The target is a transglycosylase SLT domain-containing protein from Actinomycetes.

Target sequence: MTYTNNLDGWIRESLDIMAKHNIPGTYNGIYRNVIRESSGNPLAINNWDSNAAKGTPSKGLLQVIDPTFAAYHVPGTAFDPYNPVANITAACNYAAARYGSIDNVFGAY

Starting binder: DEDIYADFSPEELREFEADFRGVPSNRMTLEELAEAGKRGDREAFDEVARYMLRMGLRGASPAVERAFDRAIRQIRRAQ

This is the structural model for those sequences.
């Protein structure tokens, strides 16, 4: 399979991997969260909040800390929170486990 | 109405508000979002949900998670 090496391609690859692992989520749900959290920068890091002071800065497209990344890492992706596909899939896996999906934390309002 | 911040120490509340305010300066507080949501503002409810996810991915403490849960429950009860 071939994906473009940009945000669109990273989201599409993530969605295909998520489908294999029964992780729900939509393109738009992921896209909106990525823009809010990192402006689409897979190398983003937050060095200025309380997490950074505790030694666990948030990293990557969806700003995941290392303990959360490790706990929700999706098999078949790189073990690297700066890898765009690994970061997206781990964050969506977390959202699925805790809230149902990245698109809607508690379902319809 | 339940106190959204019931499980916070004073230090935890200061830390939470500093982190929460680290996003654009004209943003509503969690309390203000909850009040808007109680009035039927669906965008405010969606914003609470999105911040809950953000804080969870960043390792939110149980106290922080319960604050968001309280805000969501207050909104739902008012509907």
């Amino acid at each position: 399979m071939t994906y473009t090496n940009n945000l669109d391609g990273w989201i599409r690859e993530s969605l295909d991997i998520m489908a294999k692992h029964n992780i729900p989520g939509t393109y738009n749900g992921i896209y909106r969260n990525v823009i809010r959290e990192s402006s689409g920068n897979p190398l983003a890091i937050n060095n200025w909040d309380s997490n950074a002071a505790k030694g666990t800065p948030s990293k990557g497209l969806l700003q995941v800390i290392d303990p959360t990344f490790a706990a929700y890492h999706v098999p078949g992706t790189a073990f690297d929170p700066y890898n765009p596909v690994a970061n997206i899939t781990a964050a969506c896996n977390y959202a699925a486990a805790r809230y149902g999906s990245i698109d809607n934390v508690f379902g319809a309002y | 109405d339940e106190d959204i911040y019931a499980d916070f120490s004073p230090e935890e509340l200061r830390e939470f508000e500093a982190d929460f305010r680290g996003v654009p300066s004209n943003r509503m507080t969690l309390e203000e979002l909850a009040e808007a949501g109680k009035r039927g503002d669906r965008e405010a409810f969606d914003e609470v949900a999105r911040y809950m996810l953000r804080m969870g991915l960043r390792g939110a403490s149980p106290a922080v998670e319960r604050a968001f849960d309280r805000a969501i429950r207050q909104i739902r009860r008012a509907q």

Every structure and binding outcome here was computed by a prediction model, and none was measured.

For the M55F variant, predicted binding was far worse, and the starting design remained the running best. The binder's Met55 had made no steady contact with the target, and with phenylalanine there the model could not place the binder confidently. The contacts did not explain why.

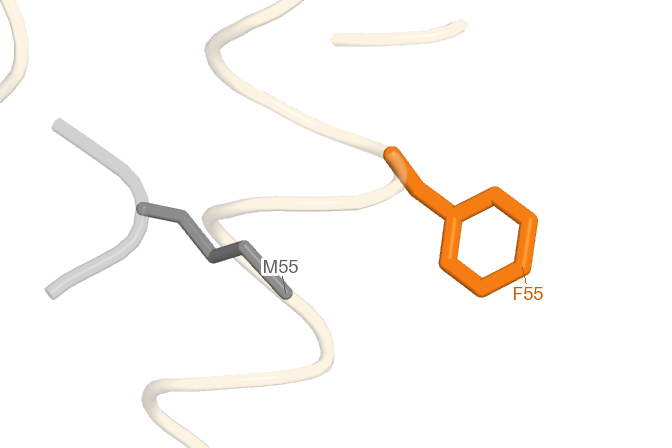
M55F overlaid on the earlier pose, with the old side chain gray and the new one orange; target residues, blue in these close-ups, are too distant to appear here. Only one of the repeated predictions is pictured each time, with dashes for its possible hydrogen bonds; the text counts only contacts that most of the models share.

The thing to know about E15V, A49Q and R58W is that together they greatly weakened the predicted interaction. The binder's Glu15 had formed a salt bridge with target Lys54, its Ala49 had rested on target Val105, and its Arg58 had paired with target Glu37 and Asp49. No reliable pose remained. Losing those charge pairs was a plausible cause, though no single swap could be blamed.

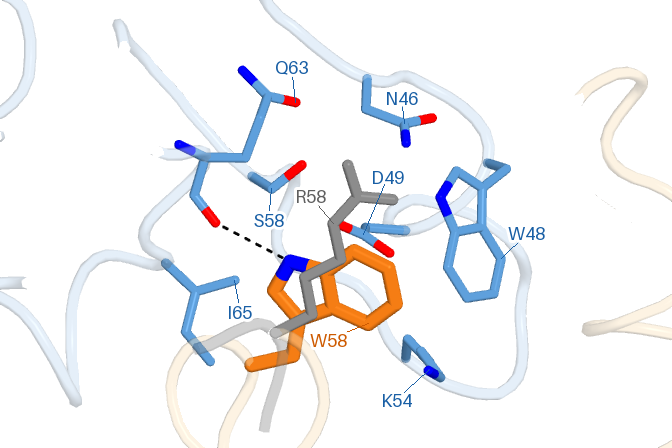
R58W among target residues including Trp48, Asp49, Ser58 and Gln63.

Once L53Q was introduced, the modelled interaction weakened sharply, leaving no convincing complex. The binder's Leu53 had nestled against the target's Tyr94, Ala95, Tyr99 and Ile102. Glutamine's polar amide was probably a poor match for such hydrophobic surroundings.

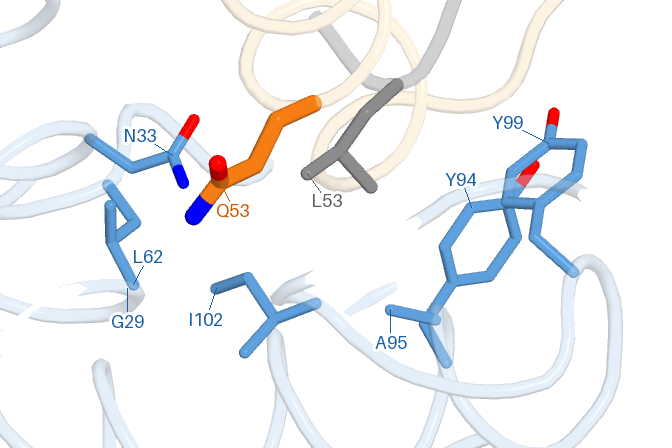
L53Q overlaid on the earlier pose, with target Tyr94, Ala95, Tyr99 and Ile102.

For G56I, predicted binding was also far worse, and the pose became uncertain. The binder's Gly56 had only grazed target Thr68, Tyr94 and Tyr99. Glycine lets a helix approach a surface closely, so there may have been no room for a branched side chain.

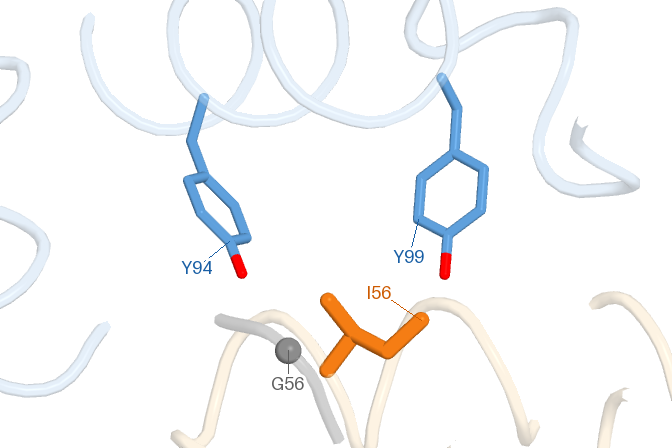
G56I beside target Tyr94 and Tyr99.

The F45M swap strengthened the predicted interaction and became the running best. The binder's Phe45 had leaned on target Tyr109, whereas methionine lay against target Phe106. Binder Ile75 also reached Phe106, though binder Met52 lost touch with it. A flexible side chain may have fitted around this aromatic ring more easily than a rigid one.

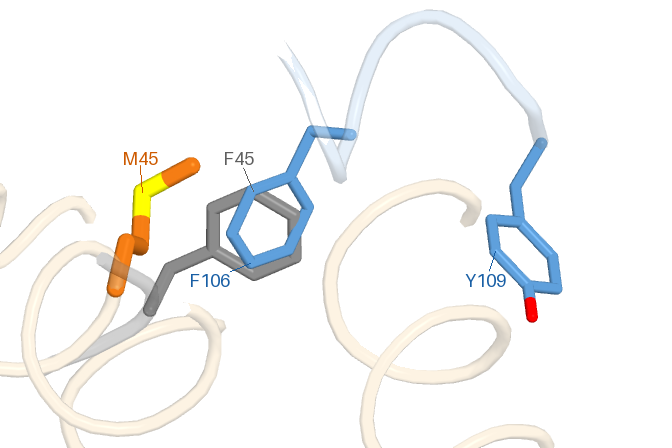
F45M with target Phe106 and Tyr109.

Once M52W was added, the modelled interaction weakened, and the swap was dropped. Like the binder's Met52, tryptophan packed against target Tyr99 and hydrogen-bonded to it through the backbone, and it also reached target Val105. But binder Leu53 lost contact with target Tyr94, suggesting that the bulky ring had disturbed its neighbor's fit.

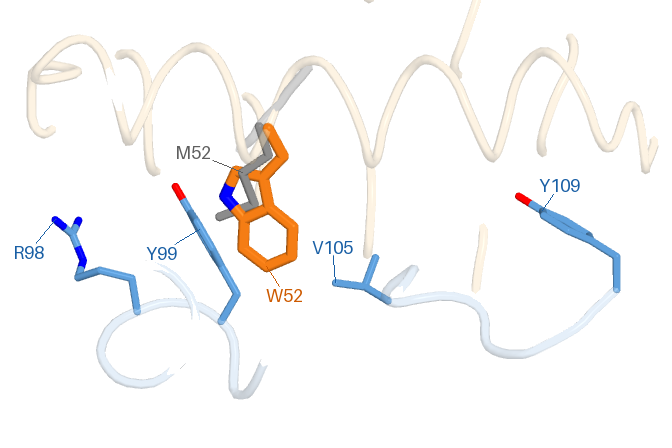
M52W with target Arg98, Tyr99, Val105 and Tyr109.

For the R58H variant, predicted binding was far worse. Histidine kept the binder's backbone hydrogen bond to target Asn51 and its packing on target Ser58, but lost arginine's salt bridges to target Glu37 and Asp49. The bridge from binder Glu15 to target Lys54 went too. Shorter and mostly uncharged, histidine seemed unable to satisfy this acidic site.

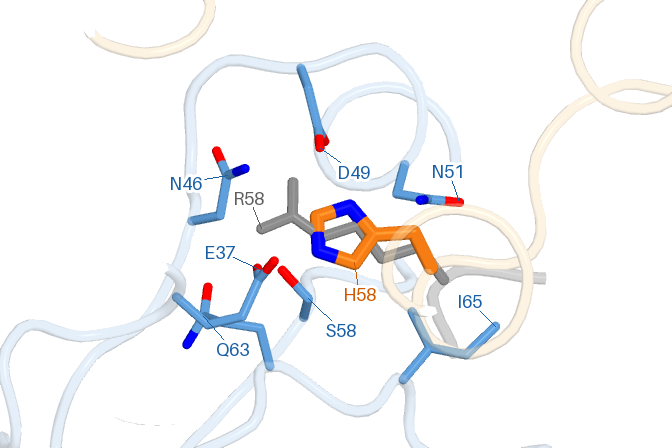
R58H among target residues including Glu37, Asp49, Asn51 and Ser58.

Together, G22A, R50N and Y51N strengthened the predicted interaction, and all three entered the running best. The binder's Arg50 had sat against the target's equally positive Arg36, and asparagine replaced that likely repulsion with a hydrogen bond. Binder Ala22 just brushed target Trp48, while binder position 51 had no steady contact before or after. This variant alone could not divide the credit.

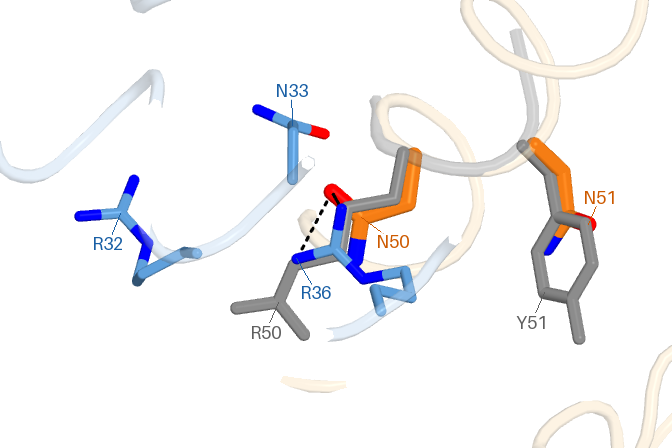
R50N and Y51N with target Arg32, Asn33 and Arg36.

Once R21A was introduced, the modelled interaction persisted about as before, and the running best kept its arginine. Neither side chain at binder position 21 made steady contact with the target, so there was apparently little to gain or lose.

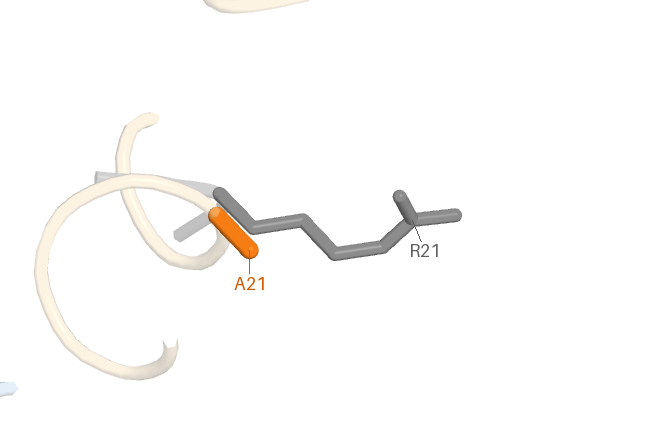
R21A, with no target residue near enough to draw.

For the variant combining D19A, M45F and N50Y, predicted binding was far worse, with no dependable pose. The swaps removed binder Asp19's hydrogen bonds to target Ser50, undid the methionine that had helped beside target Phe106, and put a large ring where binder Asn50 had bonded to target Arg36. Any of these could have contributed.

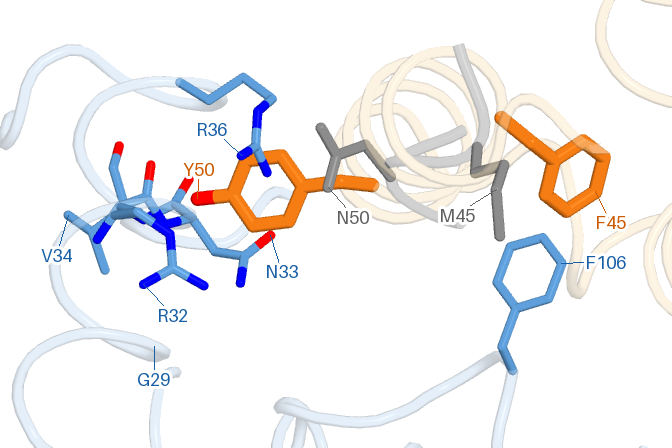
N50Y and M45F overlaid on the earlier pose, with target residues including Arg32, Arg36 and Phe106.

Taken alone, N50R weakened the predicted interaction. Restoring the binder's arginine cost the hydrogen bond to target Arg36 and placed a positive charge near both that residue and target Arg32. This isolated one of the swaps that had entered together, and supported the idea that a neutral, polar side chain suited this positive patch better.

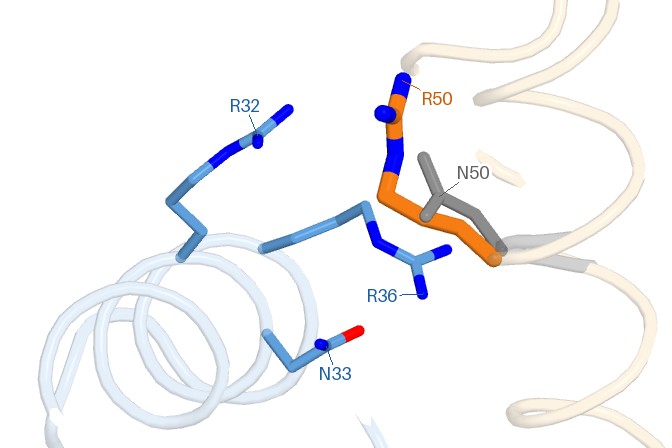
N50R facing target Arg32, Asn33 and Arg36.

Once A22S, M52I and D69L were introduced, the modelled interaction weakened drastically, and the binder had no clear placement. In the running best, Ala22 had skimmed target Trp48, Met52 had packed against target Tyr99 and Tyr109, and Asp69 had hydrogen-bonded to that same Tyr109. Leucine could not supply that bond, and isoleucine is stiffer than methionine, but their separate effects were unknown.

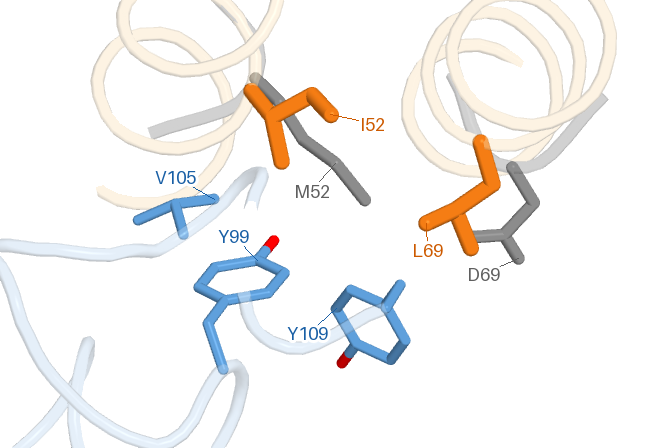
M52I and D69L with target Tyr99, Val105 and Tyr109.

For the variant carrying R54D, I72R and R76K, predicted binding was far worse. Binder position 54 traded its salt bridge with target Glu37 for one with target Arg36, leaving an acid beside an acid. Binder Arg72 kept isoleucine's contact with target Phe106 but lost target Tyr109. Binder Lys76 lacked arginine's packing and hydrogen bonds to the backbone of those aromatic residues. The damage may have come from either region or both.

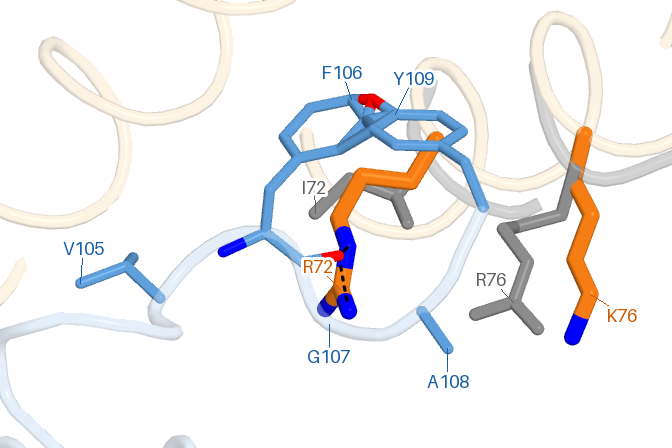
I72R and R76K with the target stretch from Val105 to Tyr109.

The thing to know about R54E is that it weakened the predicted interaction on its own. Like aspartate, the binder's new glutamate paired with target Arg36 but brought negative charge next to target Glu37, arginine's former partner. Pairing with Glu37 appeared to be worth more, even at the price of an arginine near Arg36.

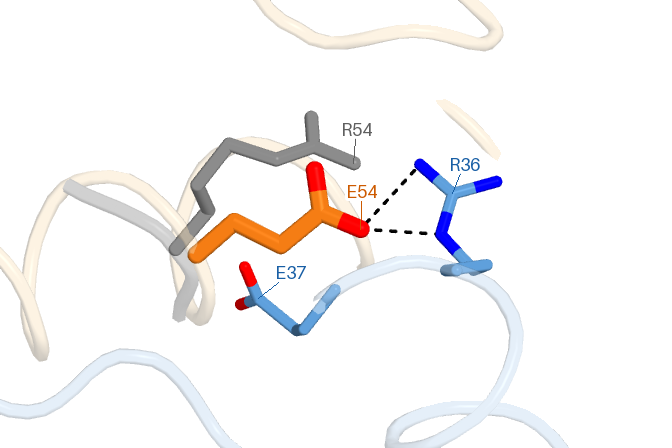
R54E with target Arg36 and Glu37.

Once A22E was introduced, the modelled interaction weakened severely, and no trustworthy pose emerged. The binder's Ala22 had made only glancing contact with target Trp48. Glutamate may have been too large for the spot, or repelled by the target's nearby Asp49.

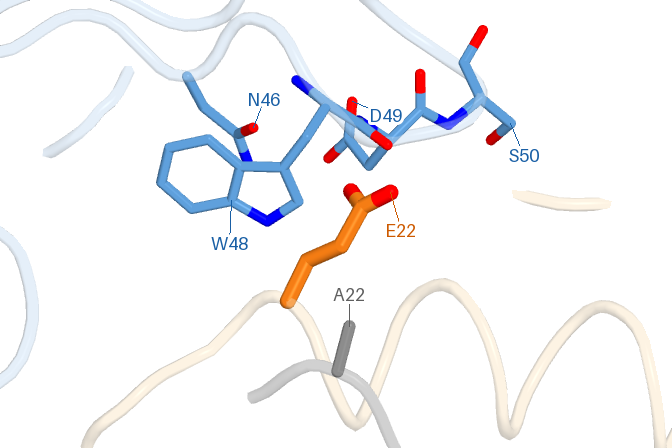
A22E overlaid on the earlier pose, with target Asn46, Trp48, Asp49 and Ser50.

For the I72V variant, predicted binding was better, making it the running best. The binder's Ile72 had touched target Phe106 and Tyr109, while valine sat against target Val105 and Phe106. New hydrogen bonds linked binder Asp46 to target Asn104 and the backbone of binder Glu65 to target Arg98, although binder Asp19 lost its bond to the backbone of target Ser50. The smaller side chain may have let the helices settle differently.

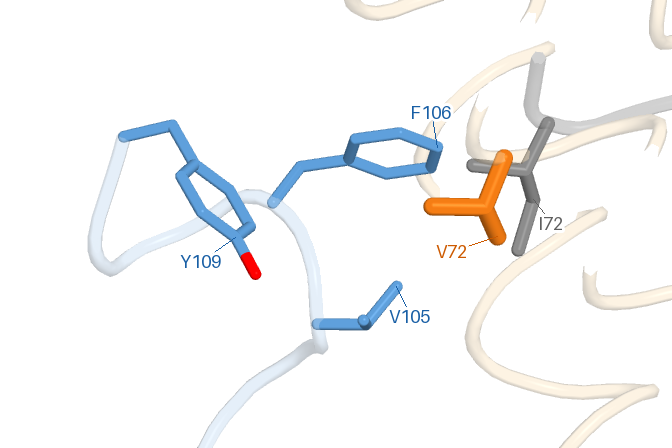
I72V with target Val105, Phe106 and Tyr109.

The R54F swap greatly weakened the predicted interaction. The binder's phenylalanine still packed against target Glu37 but could not form arginine's salt bridge, and the newly gained hydrogen bonds to target Asn104 and Arg98 disappeared. Removing the like charge near target Arg36 did not compensate, which again pointed to the value of pairing with Glu37.

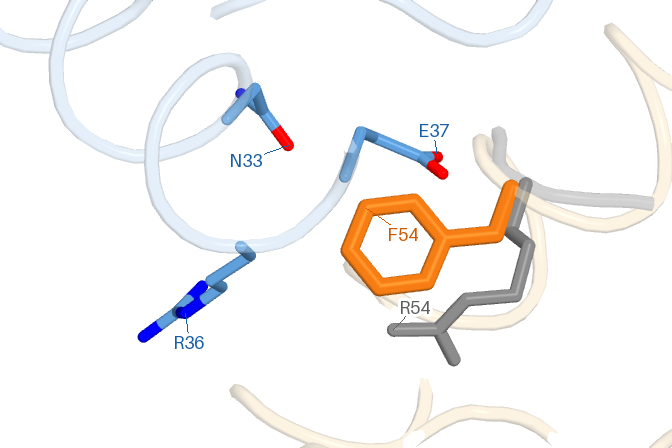
R54F with target Asn33, Arg36 and Glu37.

Once M45F, L57A and I75L were introduced, the modelled interaction weakened dramatically, with no settled pose. The binder's Met45 and Ile75 had both rested on target Phe106. Its Leu57 had filled a site formed by target Leu62, Val64, Ala91 and Tyr94, with a backbone hydrogen bond to target Ile65. Alanine probably left a cavity there, though the other swaps may have shared the blame.

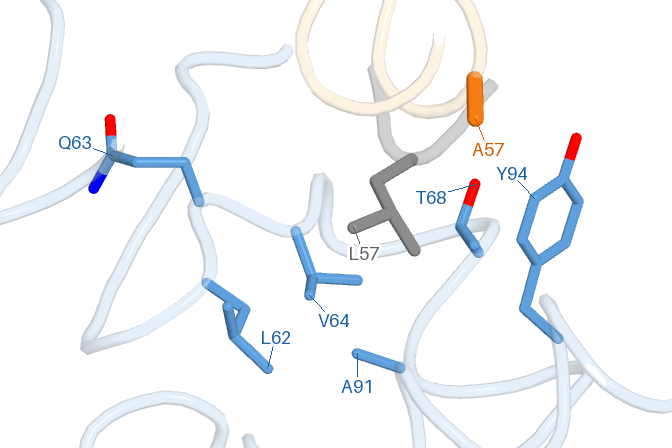
L57A overlaid on the earlier pose, with target residues including Leu62, Val64, Ala91 and Tyr94.

The best design overall was the I72V variant, which also carried G22A, F45M, R50N and Y51N. It had a confidently modelled interface and was predicted to bind far better than the start.

Final binder: DEDIYADFSPEELREFEADFRAVPSNRMTLEELAEAGKRGDREAMDEVANNMLRMGLRGASPAVERAFDRAVRQIRRAQ

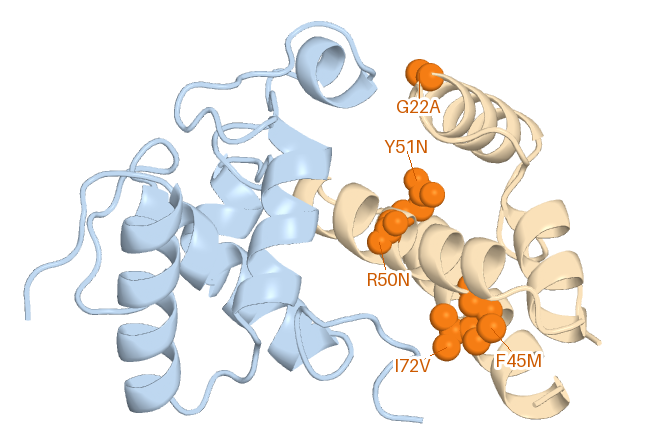
The final complex, with the target pale blue, the binder pale orange and the side chains changed from the start as orange spheres.

For this target, the predictions favored a binder whose third helix combined hydrophobic packing with well-placed charge. The binder's Leu53 packed against target Tyr94 and Ile102, and its Leu57 against target Leu62, Val64, Ala91 and Tyr94. Arginine was preferred at binder positions 54 and 58, both pairing with target Glu37 and the latter also with target Asp49. Binder position 50 did better with neutral asparagine facing target Arg32 and Arg36.

Around target Tyr99, Val105 and Phe106, the predictions favored nonpolar side chains of modest bulk: methionine at binder positions 45 and 52, and valine at 72. The binder's Glu15, Asp19 and Arg76 added polar contacts at the edges, though none was tested alone. The changes to avoid on the binder were a polar residue at 53, lost positive charge at 54 or 58, arginine at 50, glutamate at 22, and extra bulk at 52, 55 or 56.